Refining a nanobody against a bacterial RNA methyltransferase

The target, a bacterial RNA methyltransferase or one domain of it: MAYDEGLSFRVEEILADTSAFIAKKMFGGIGYLFRGNMTCGVIQNALIVRLSQQDYQTALQKPNTRKFEMTGKEMRGWLLVDPDGTSDDNDLKNWINSALQFSATLPPK

The starting binder, a nanobody: QVQLQESGGGLVQAGGSLRLSCAASGRTSSIDIMGWFRQAPGKEREFVTAINRRGEVLNYADSVKGRFTISRDNAKNTAYLQMNSLKPEDTAVYYCAGLVVRDGNFGDYREYWGQGTQVTVSS

The predicted pose of the binder on its target:
């Protein structure tokens, strides 16, 4: 499998509780779009979230986080959270809610 | 804006080797990731492997690990898939794909696909 389907199921459960979203399979993973803007997703075994630039900088100092560099360069605002950082349901929900907060500031597509 | 063309497919005996090429043309300096997918008859297209602009391999599908190797020549805007120890199960149309991420914004990307090249592995 190109991505962890157990994690994607947990993400979808949380998103169904909070907002409408569209799931889109992507190059090597799955992404979840809120009003046409990619908000979060699953790549391999990691959660990816899109955060404001300020929240991104703060989040990089937390454990189990790393830069998203799949293209060979840093994608500022896009954070990977490794499995130890998403194993707890409350931690996973908090990451997703942070991403939704940022995505809610973006114009619909 | 980006066109991808596969070559190197064909008929090969089990245990044999083939090397696929994917030549990119157009705005090729913007291609962040090049990769290979395959689709066997009656099955969904599946990920095989991908490589970024720094030559770092992202992953290999479990079914091809140790047998297939991806590489990339940025000067020629070409990705290669070396396929060794081929099995009948590798029979598929192989598609090259390219990903362009605009302005470092992963949410604003474009996917480009080649037309595919047939690989047939006979037992």
């Amino acid at each position: 499998m190109a991505y962890d389907e157990g994690l994607s199921f947990r993400v979808e459960e949380i998103l169904a509780d909070t907002s409408a979203f569209i799931a889109k399979k992507m190059f090597g993973g799955i992404g979840y779009l809120f009003r046409g803007n990619m908000t979060c997703g699953v790549i391999q075994n990691a959660l990816i979230v899109r955060l404001s630039q300020q929240d991104y900088q703060t989040a990089l100092q937390k454990p189990n986080t790393r830069k998203f560099e799949m293209t060979g360069k840093e994608m500022r605002g896009w954070l990977l959270v490794d499995p130890d950082g998403t194993s707890d349901d409350n931690d996973l929900k908090n990451w997703i809610n942070s991403a939704l907060q940022f995505s809610a500031t973006l114009p619909p597509k | 804006q980006v066109q991808l063309q596969e070559s190197g497919g064909g008929l090969v005996q089990a245990g044999g080797s083939l090397r696929l090429s994917c030549a990119a043309s157009g705005r090729t300096s913007s291609i962040d990731i090049m990769g290979w997918f395959r689709q066997a008859p009656g099955k969904e297209r599946e990920f095989v492997t991908a490589i970024n602009r720094r030559g770092e391999v992202l992953n290999y599908a479990d079914s091809v690990k140790g047998r297939f190797t991806i590489s990339r020549d940025n000067a020629k805007n070409t990705a290669y898939l070396q396929m060794n120890s081929l099995k009948p199960e590798d029979t598929a149309v192989y598609y090259c794909a390219g990903l362009v991420v605009r302005d470092g914004n992963f949410g604003d990307y474009r996917e480009y696909w080649g037309q595919g090249t047939q690989v047939t592995v006979s037992s």

Numbering runs sequentially along each chain, without an antibody scheme. The site combines the target's strand residues M26, M38 and W78 with loops bearing F27, Q44 and the stretch from F68 to K73. The nanobody meets it mainly through its three variable loops, CDR1, CDR2 and CDR3.

None of these binders has been made or assayed, so every structure and outcome is a prediction. Each round changes the binder and compares it with the working design, the best so far.

What happens with L to M at position 58, in CDR2, and N to E at position 105, in CDR3? Predicted affinity is about the same, and the working design stays. Like leucine, methionine rests against the target's M70 and hydrogen-bonds through its backbone to Q44. Glutamate gains a salt bridge to the target's K109, but contacts lost elsewhere may offset it.

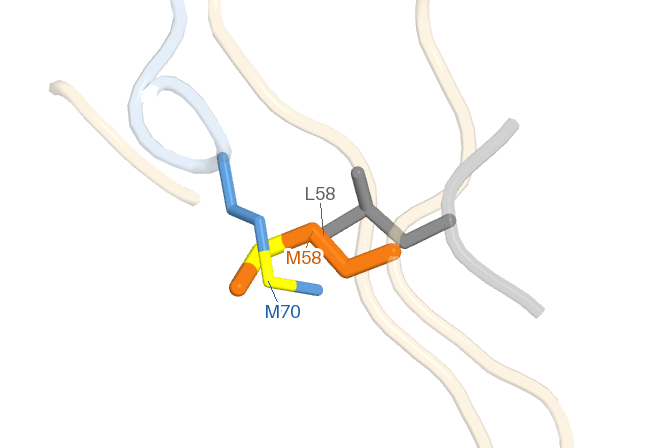
L to M at position 58 beside the target's M70, with the old side chain gray, the new one orange and target residues blue. These views use one predicted model apiece and draw its polar contacts as dashes; some don't hold up in repeat predictions, and the text doesn't count them.

How about N to D at position 105 with F to R at position 106, both in CDR3? The pair comes out ahead in the prediction and becomes the working design. Asparagine only grazed the target, whereas aspartate forms a salt bridge and a hydrogen bond with its R76. Arginine gives up phenylalanine's contacts with the target's M26, M38, F68, M70 and W78, making a backbone hydrogen bond to R50 instead. The new charge pair may outweigh that loss, though neither substitution is isolated.

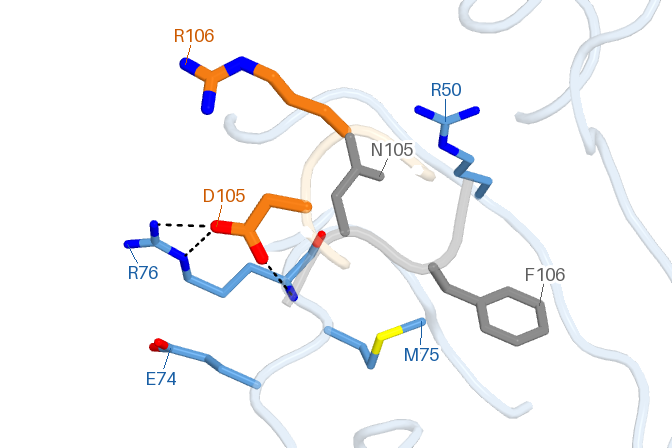
N to D at 105 and F to R at 106 near the target's R50 and R76, with the old binder overlaid on the new pose.

Does CDR2 accept L to H at position 58 and N to R at position 59? Predicted binding is far worse, and the pair is dropped. Leucine lay against the target's M70, and asparagine hydrogen-bonded to the backbone of its A2. The variant cannot be placed reliably, so its contacts offer no explanation.

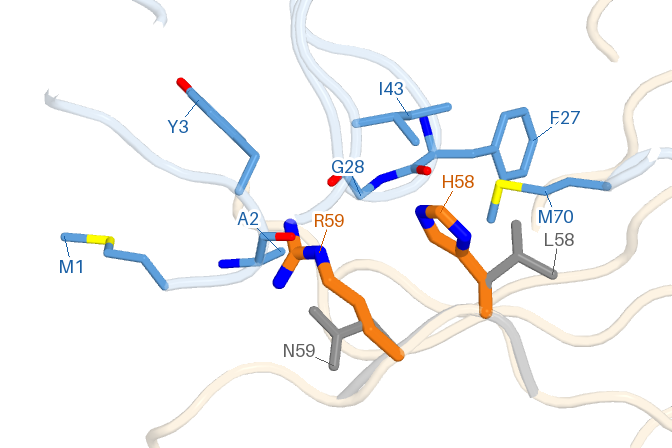
L to H at 58 and N to R at 59, overlaid on the earlier pose near the target's A2 and M70.

What follows from I to Y at position 33, in CDR1, with L to V at position 58? The modelled interface deteriorates sharply, so neither is kept. Isoleucine touched the target's F27 and T71, where a tyrosine ring might not fit, and valine has less reach than leucine toward M70. With no trustworthy pose, both explanations remain guesses.

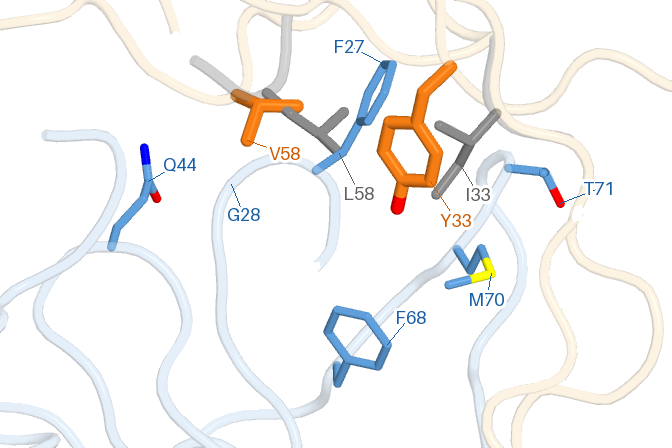
I to Y at 33 and L to V at 58 near the target's F27, M70 and T71.

And I to L at position 33, with D back to N at position 105? The prediction is essentially level, leaving the working design in place. Leucine still meets the target's F27 but loses T71. Asparagine trades the bonds to the target's R76 for a backbone hydrogen bond to Q53, so that salt bridge seems dispensable in this combination.

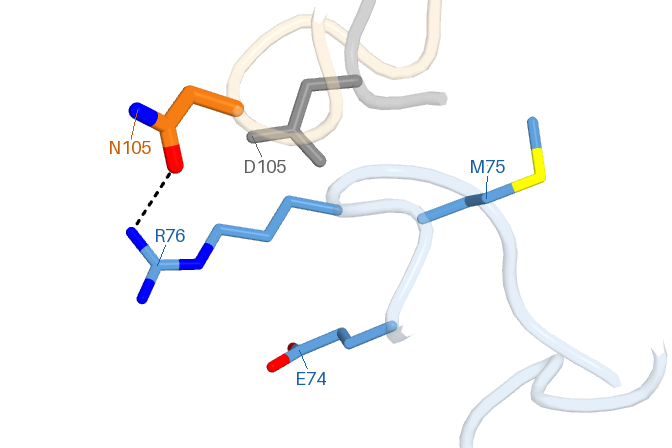
D to N at 105 beside the target's E74, M75 and R76.

What of I to A at position 33 and G to S at position 104, in CDR3? This pair is expected to hurt and is set aside. Alanine retains the target's F27 but not T71. Serine loses glycine's backbone hydrogen bond to the target's W78, perhaps because glycine allows a bend that serine does not favor here. The pose shifts, and CDR2 loses hydrogen bonds to the target's M70 and Q44.

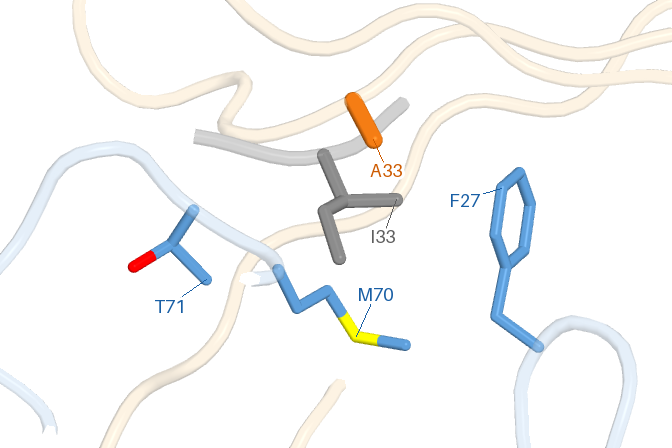
I to A at 33 beside the target's F27, M70 and T71.

How do G to M at position 35, in CDR1, and N to M at position 52, in CDR2, fare? They come out far behind in the prediction and are discarded. Glycine lay just within reach of the target's F27, and asparagine hydrogen-bonded to the backbone of its M70. Methionine adds bulk and cannot donate that bond, but no dependable pose emerges to show what matters.

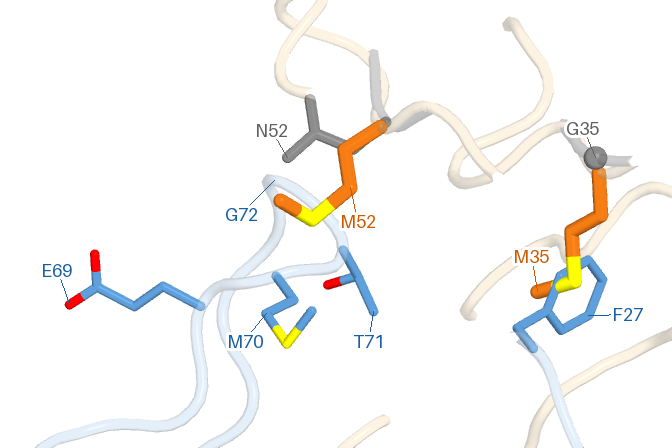
G to M at 35 and N to M at 52, overlaid on the earlier pose near the target's F27 and M70.

What does L to Y at position 58 do alone? Predicted affinity is lower, so leucine stays. The ring reaches the target's I43 as well as M70, but the backbone hydrogen bond to Q44 disappears, as do CDR3's bonds to the target's R76 and R50. The larger side chain probably changes how the whole binder sits.

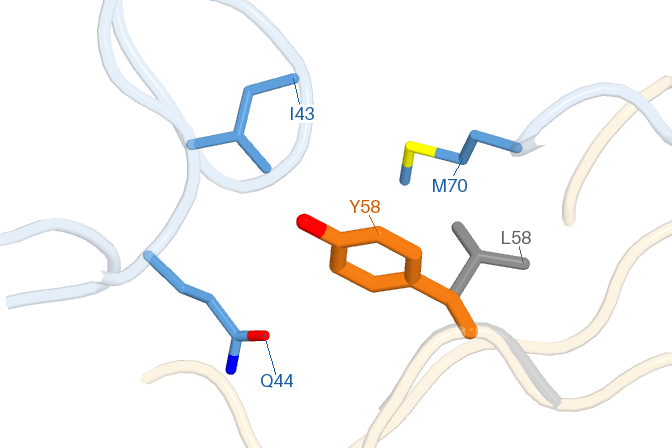
L to Y at 58 near the target's I43, Q44 and M70, with the old binder overlaid on the new pose.

Is there room for G to L at position 35 with G to Y at position 98, in CDR3? The variant is predicted to bind far worse and is not kept. Both glycines only brushed the target's F27, and their replacements yield no credible pose. Having no side chain may be what leaves space for that ring, or what lets the nanobody fold properly.

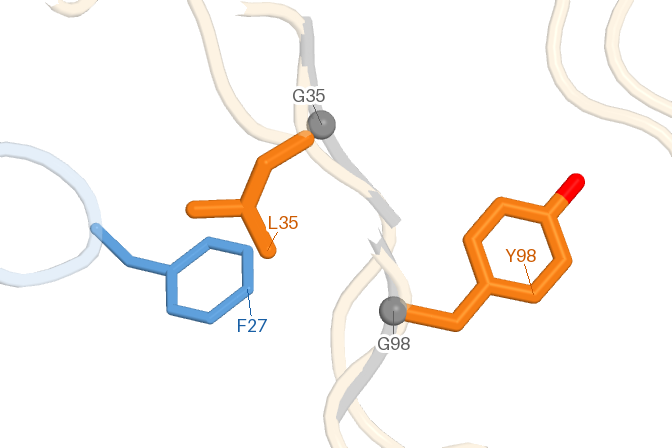
G to L at 35 and G to Y at 98, overlaid on the earlier pose beside the target's F27.

What about R to P at position 106 by itself? The modelled interface improves greatly, and this becomes the working design. Arginine offered a backbone hydrogen bond to the target's R50, while proline nestles against its M70, M75 and W78. A compact nonpolar ring suits that greasy patch and may also stiffen the loop. The pose shifts, and in the new arrangement the binder's D103, D105 and D108 pair with the target's K109.

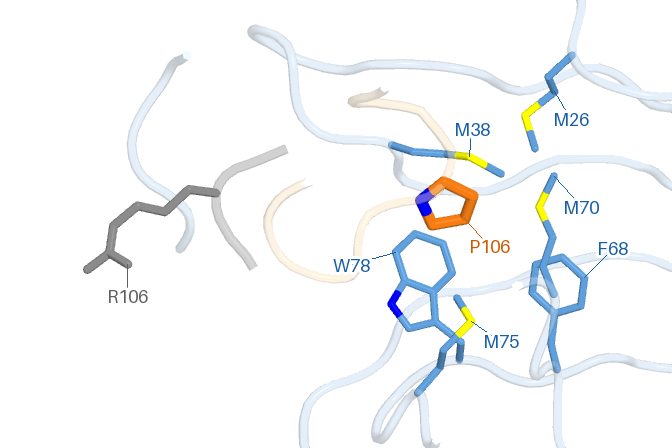
R to P at 106 among the target's M70, M75 and W78, with the old binder overlaid on the new pose.

Where do L to T at position 58 and G to W at position 104 lead? They come out behind in the prediction and are dropped. Tryptophan keeps the backbone hydrogen bond to the target's W78 and adds contact with K73 and M75. Threonine, shorter and more polar than leucine, hardly reaches the target's M70 and loses the bond to Q44. Those losses may outweigh the added contact.

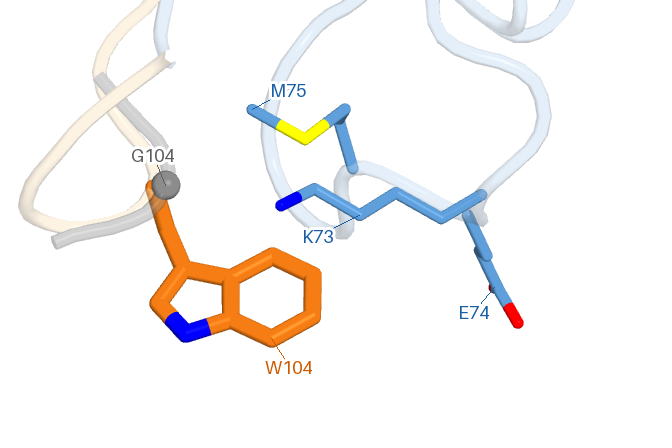
G to W at 104 beside the target's K73, E74 and M75.

How does D to N at position 105 fare now, alongside R to E at position 110, also in CDR3? The variant is predicted to bind worse, so the working design stands. Aspartate touched the target's M38 and W78, hydrogen-bonded to the M38 backbone and paired with K109. Neutral asparagine only skims them. Position 110 has no lasting contact either way, which suggests that the charge at 105 matters more in this pose than in the earlier one.

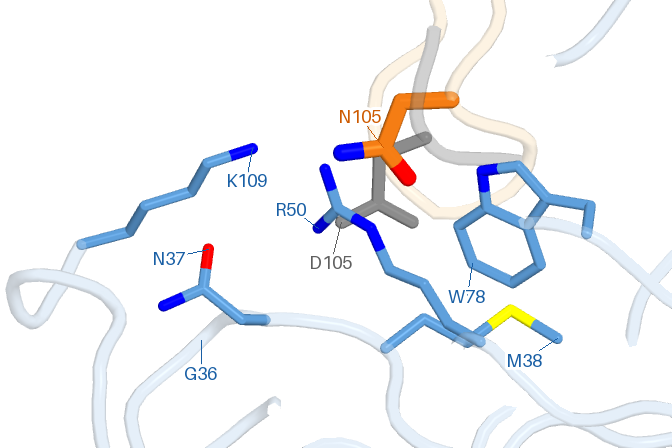
D to N at 105 near the target's M38, W78 and K109.

What comes of R to N at position 53, in CDR2, and D to T at position 108, in CDR3? Predicted affinity is much lower, and both are discarded. Despite sitting near a like charge, arginine lay along the target's G72 and K73 and made a backbone hydrogen bond with T71. Asparagine makes only glancing contact. Threonine reduces the salt bridge with the target's K109 to a hydrogen bond. Either loss could be responsible.

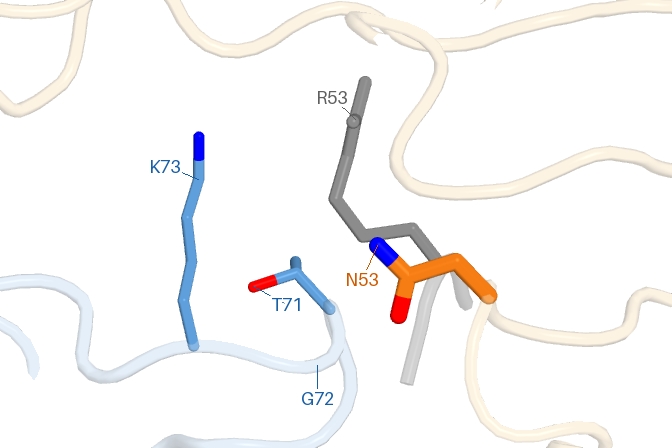
R to N at 53 beside the target's T71, G72 and K73.

And P to S at position 106 with G to R at position 107, both in CDR3? The modelled interface deteriorates badly, so the pair goes no further. Serine loses proline's snug contact with the target's M70, M75 and W78, and arginine loses glycine's backbone hydrogen bond to K24. The pose shifts, suggesting that the original pair helps shape the loop.

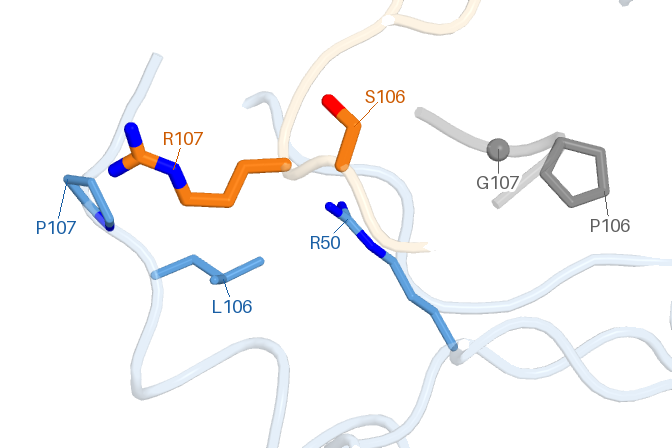
P to S at 106 and G to R at 107 near the target's R50, with the old binder overlaid on the new pose.

What is the effect of D to A at position 32, in CDR1, with D to G at position 108? It is expected to hurt considerably, and the aspartates stay. Alanine still touches the target's T71 but cannot form the salt bridge to K73, and glycine lets go of the target's K109. A new bridge from the binder's D103 to K73 apparently does not compensate.

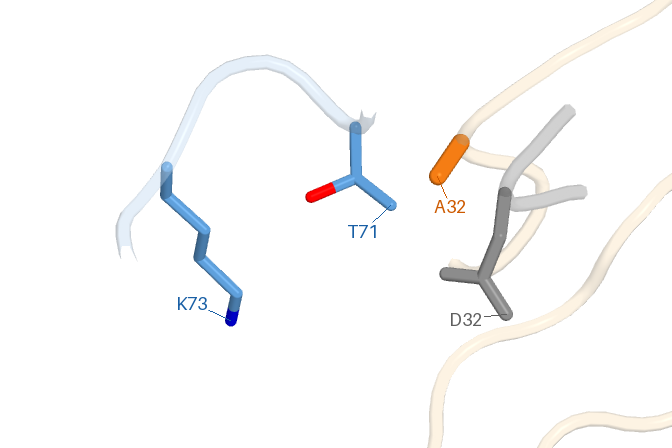
D to A at 32 beside the target's T71 and K73.

What does G to I at position 107 do on its own? It falls far behind in the prediction, so glycine remains. Isoleucine gains nonpolar contact with the target's M26, L33 and M38, yet the backbone hydrogen bond to K24 goes, along with CDR3's bonds from D103 to K109 and from D105 to M38. The branched side chain probably distorts a turn that needs glycine.

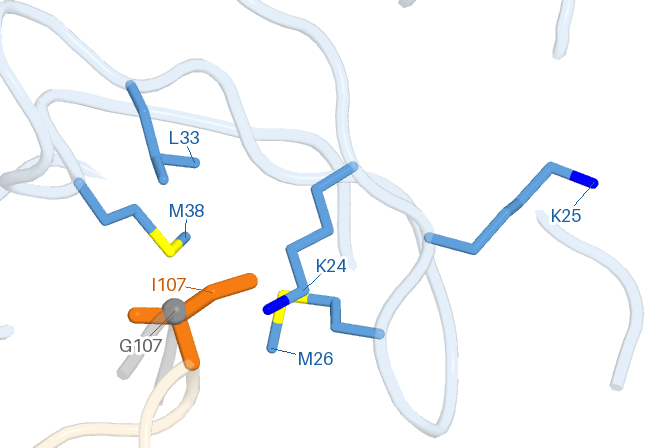
G to I at 107 near the target's K24, M26, L33 and M38.

What happens with L to I at position 58 and L to A at position 99, in CDR3? Predicted affinity is higher, and the pair becomes the working design. Isoleucine holds the target's M70 without the backbone bond to Q44. Alanine still touches the target's F27, which the binder's Y109 now reaches too, perhaps through the freed space. Other contacts with M70 are lost, so the gain is not fully explained, and neither substitution can claim it alone.

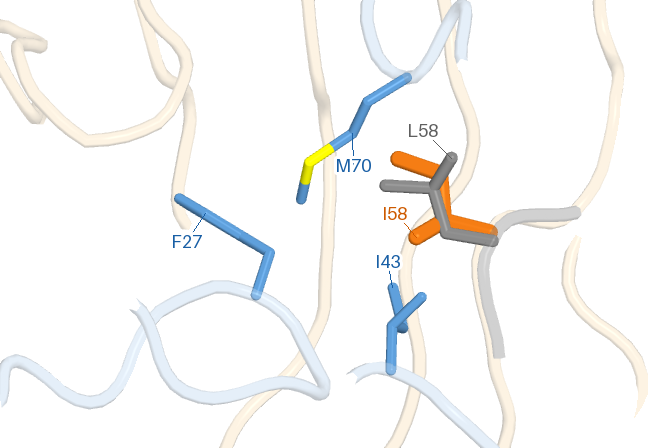
L to I at 58 near the target's F27, I43 and M70.

That design is the best overall, with a confidently modelled interface and far better predicted binding than the start. It carries L to I at 58, L to A at 99, N to D at 105 and F to P at 106.

Its sequence: QVQLQESGGGLVQAGGSLRLSCAASGRTSSIDIMGWFRQAPGKEREFVTAINRRGEVINYADSVKGRFTISRDNAKNTAYLQMNSLKPEDTAVYYCAGAVVRDGDPGDYREYWGQGTQVTVSS

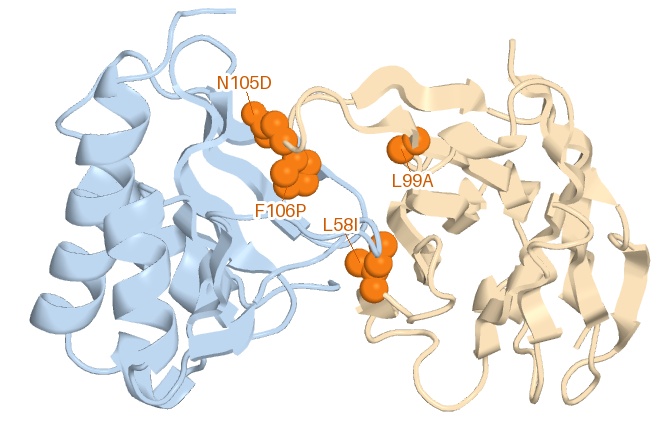
The final complex, with the target pale blue, the binder pale orange and side chains that differ from the start as orange spheres.

So what does this target want? The predictions favor a nonpolar cradle for its F27, built from the binder's I33, F37, F47, A50, A97, A99 and Y109, with glycines left at 35 and 98. Against the target's M70, they favor isoleucine, leucine or perhaps methionine at binder position 58, over aromatic or shorter residues. The binder's N52, R53 and R54 follow the target's loop from E69 to K73, while N59 hydrogen-bonds to its A2, G28 and Q44.

In CDR3, the predictions favor proline at 106 against the target's M75 and W78, with glycines at 104 and 107 making backbone hydrogen bonds. Aspartates suit the target's lysines: binder position 32 for K73, and 103, 105 and 108 for K109. Much of this evidence comes from paired substitutions, but it argues against neutralizing those acids, filling the glycine positions, or adding nonpolar contact at the cost of the loop's polar bonds.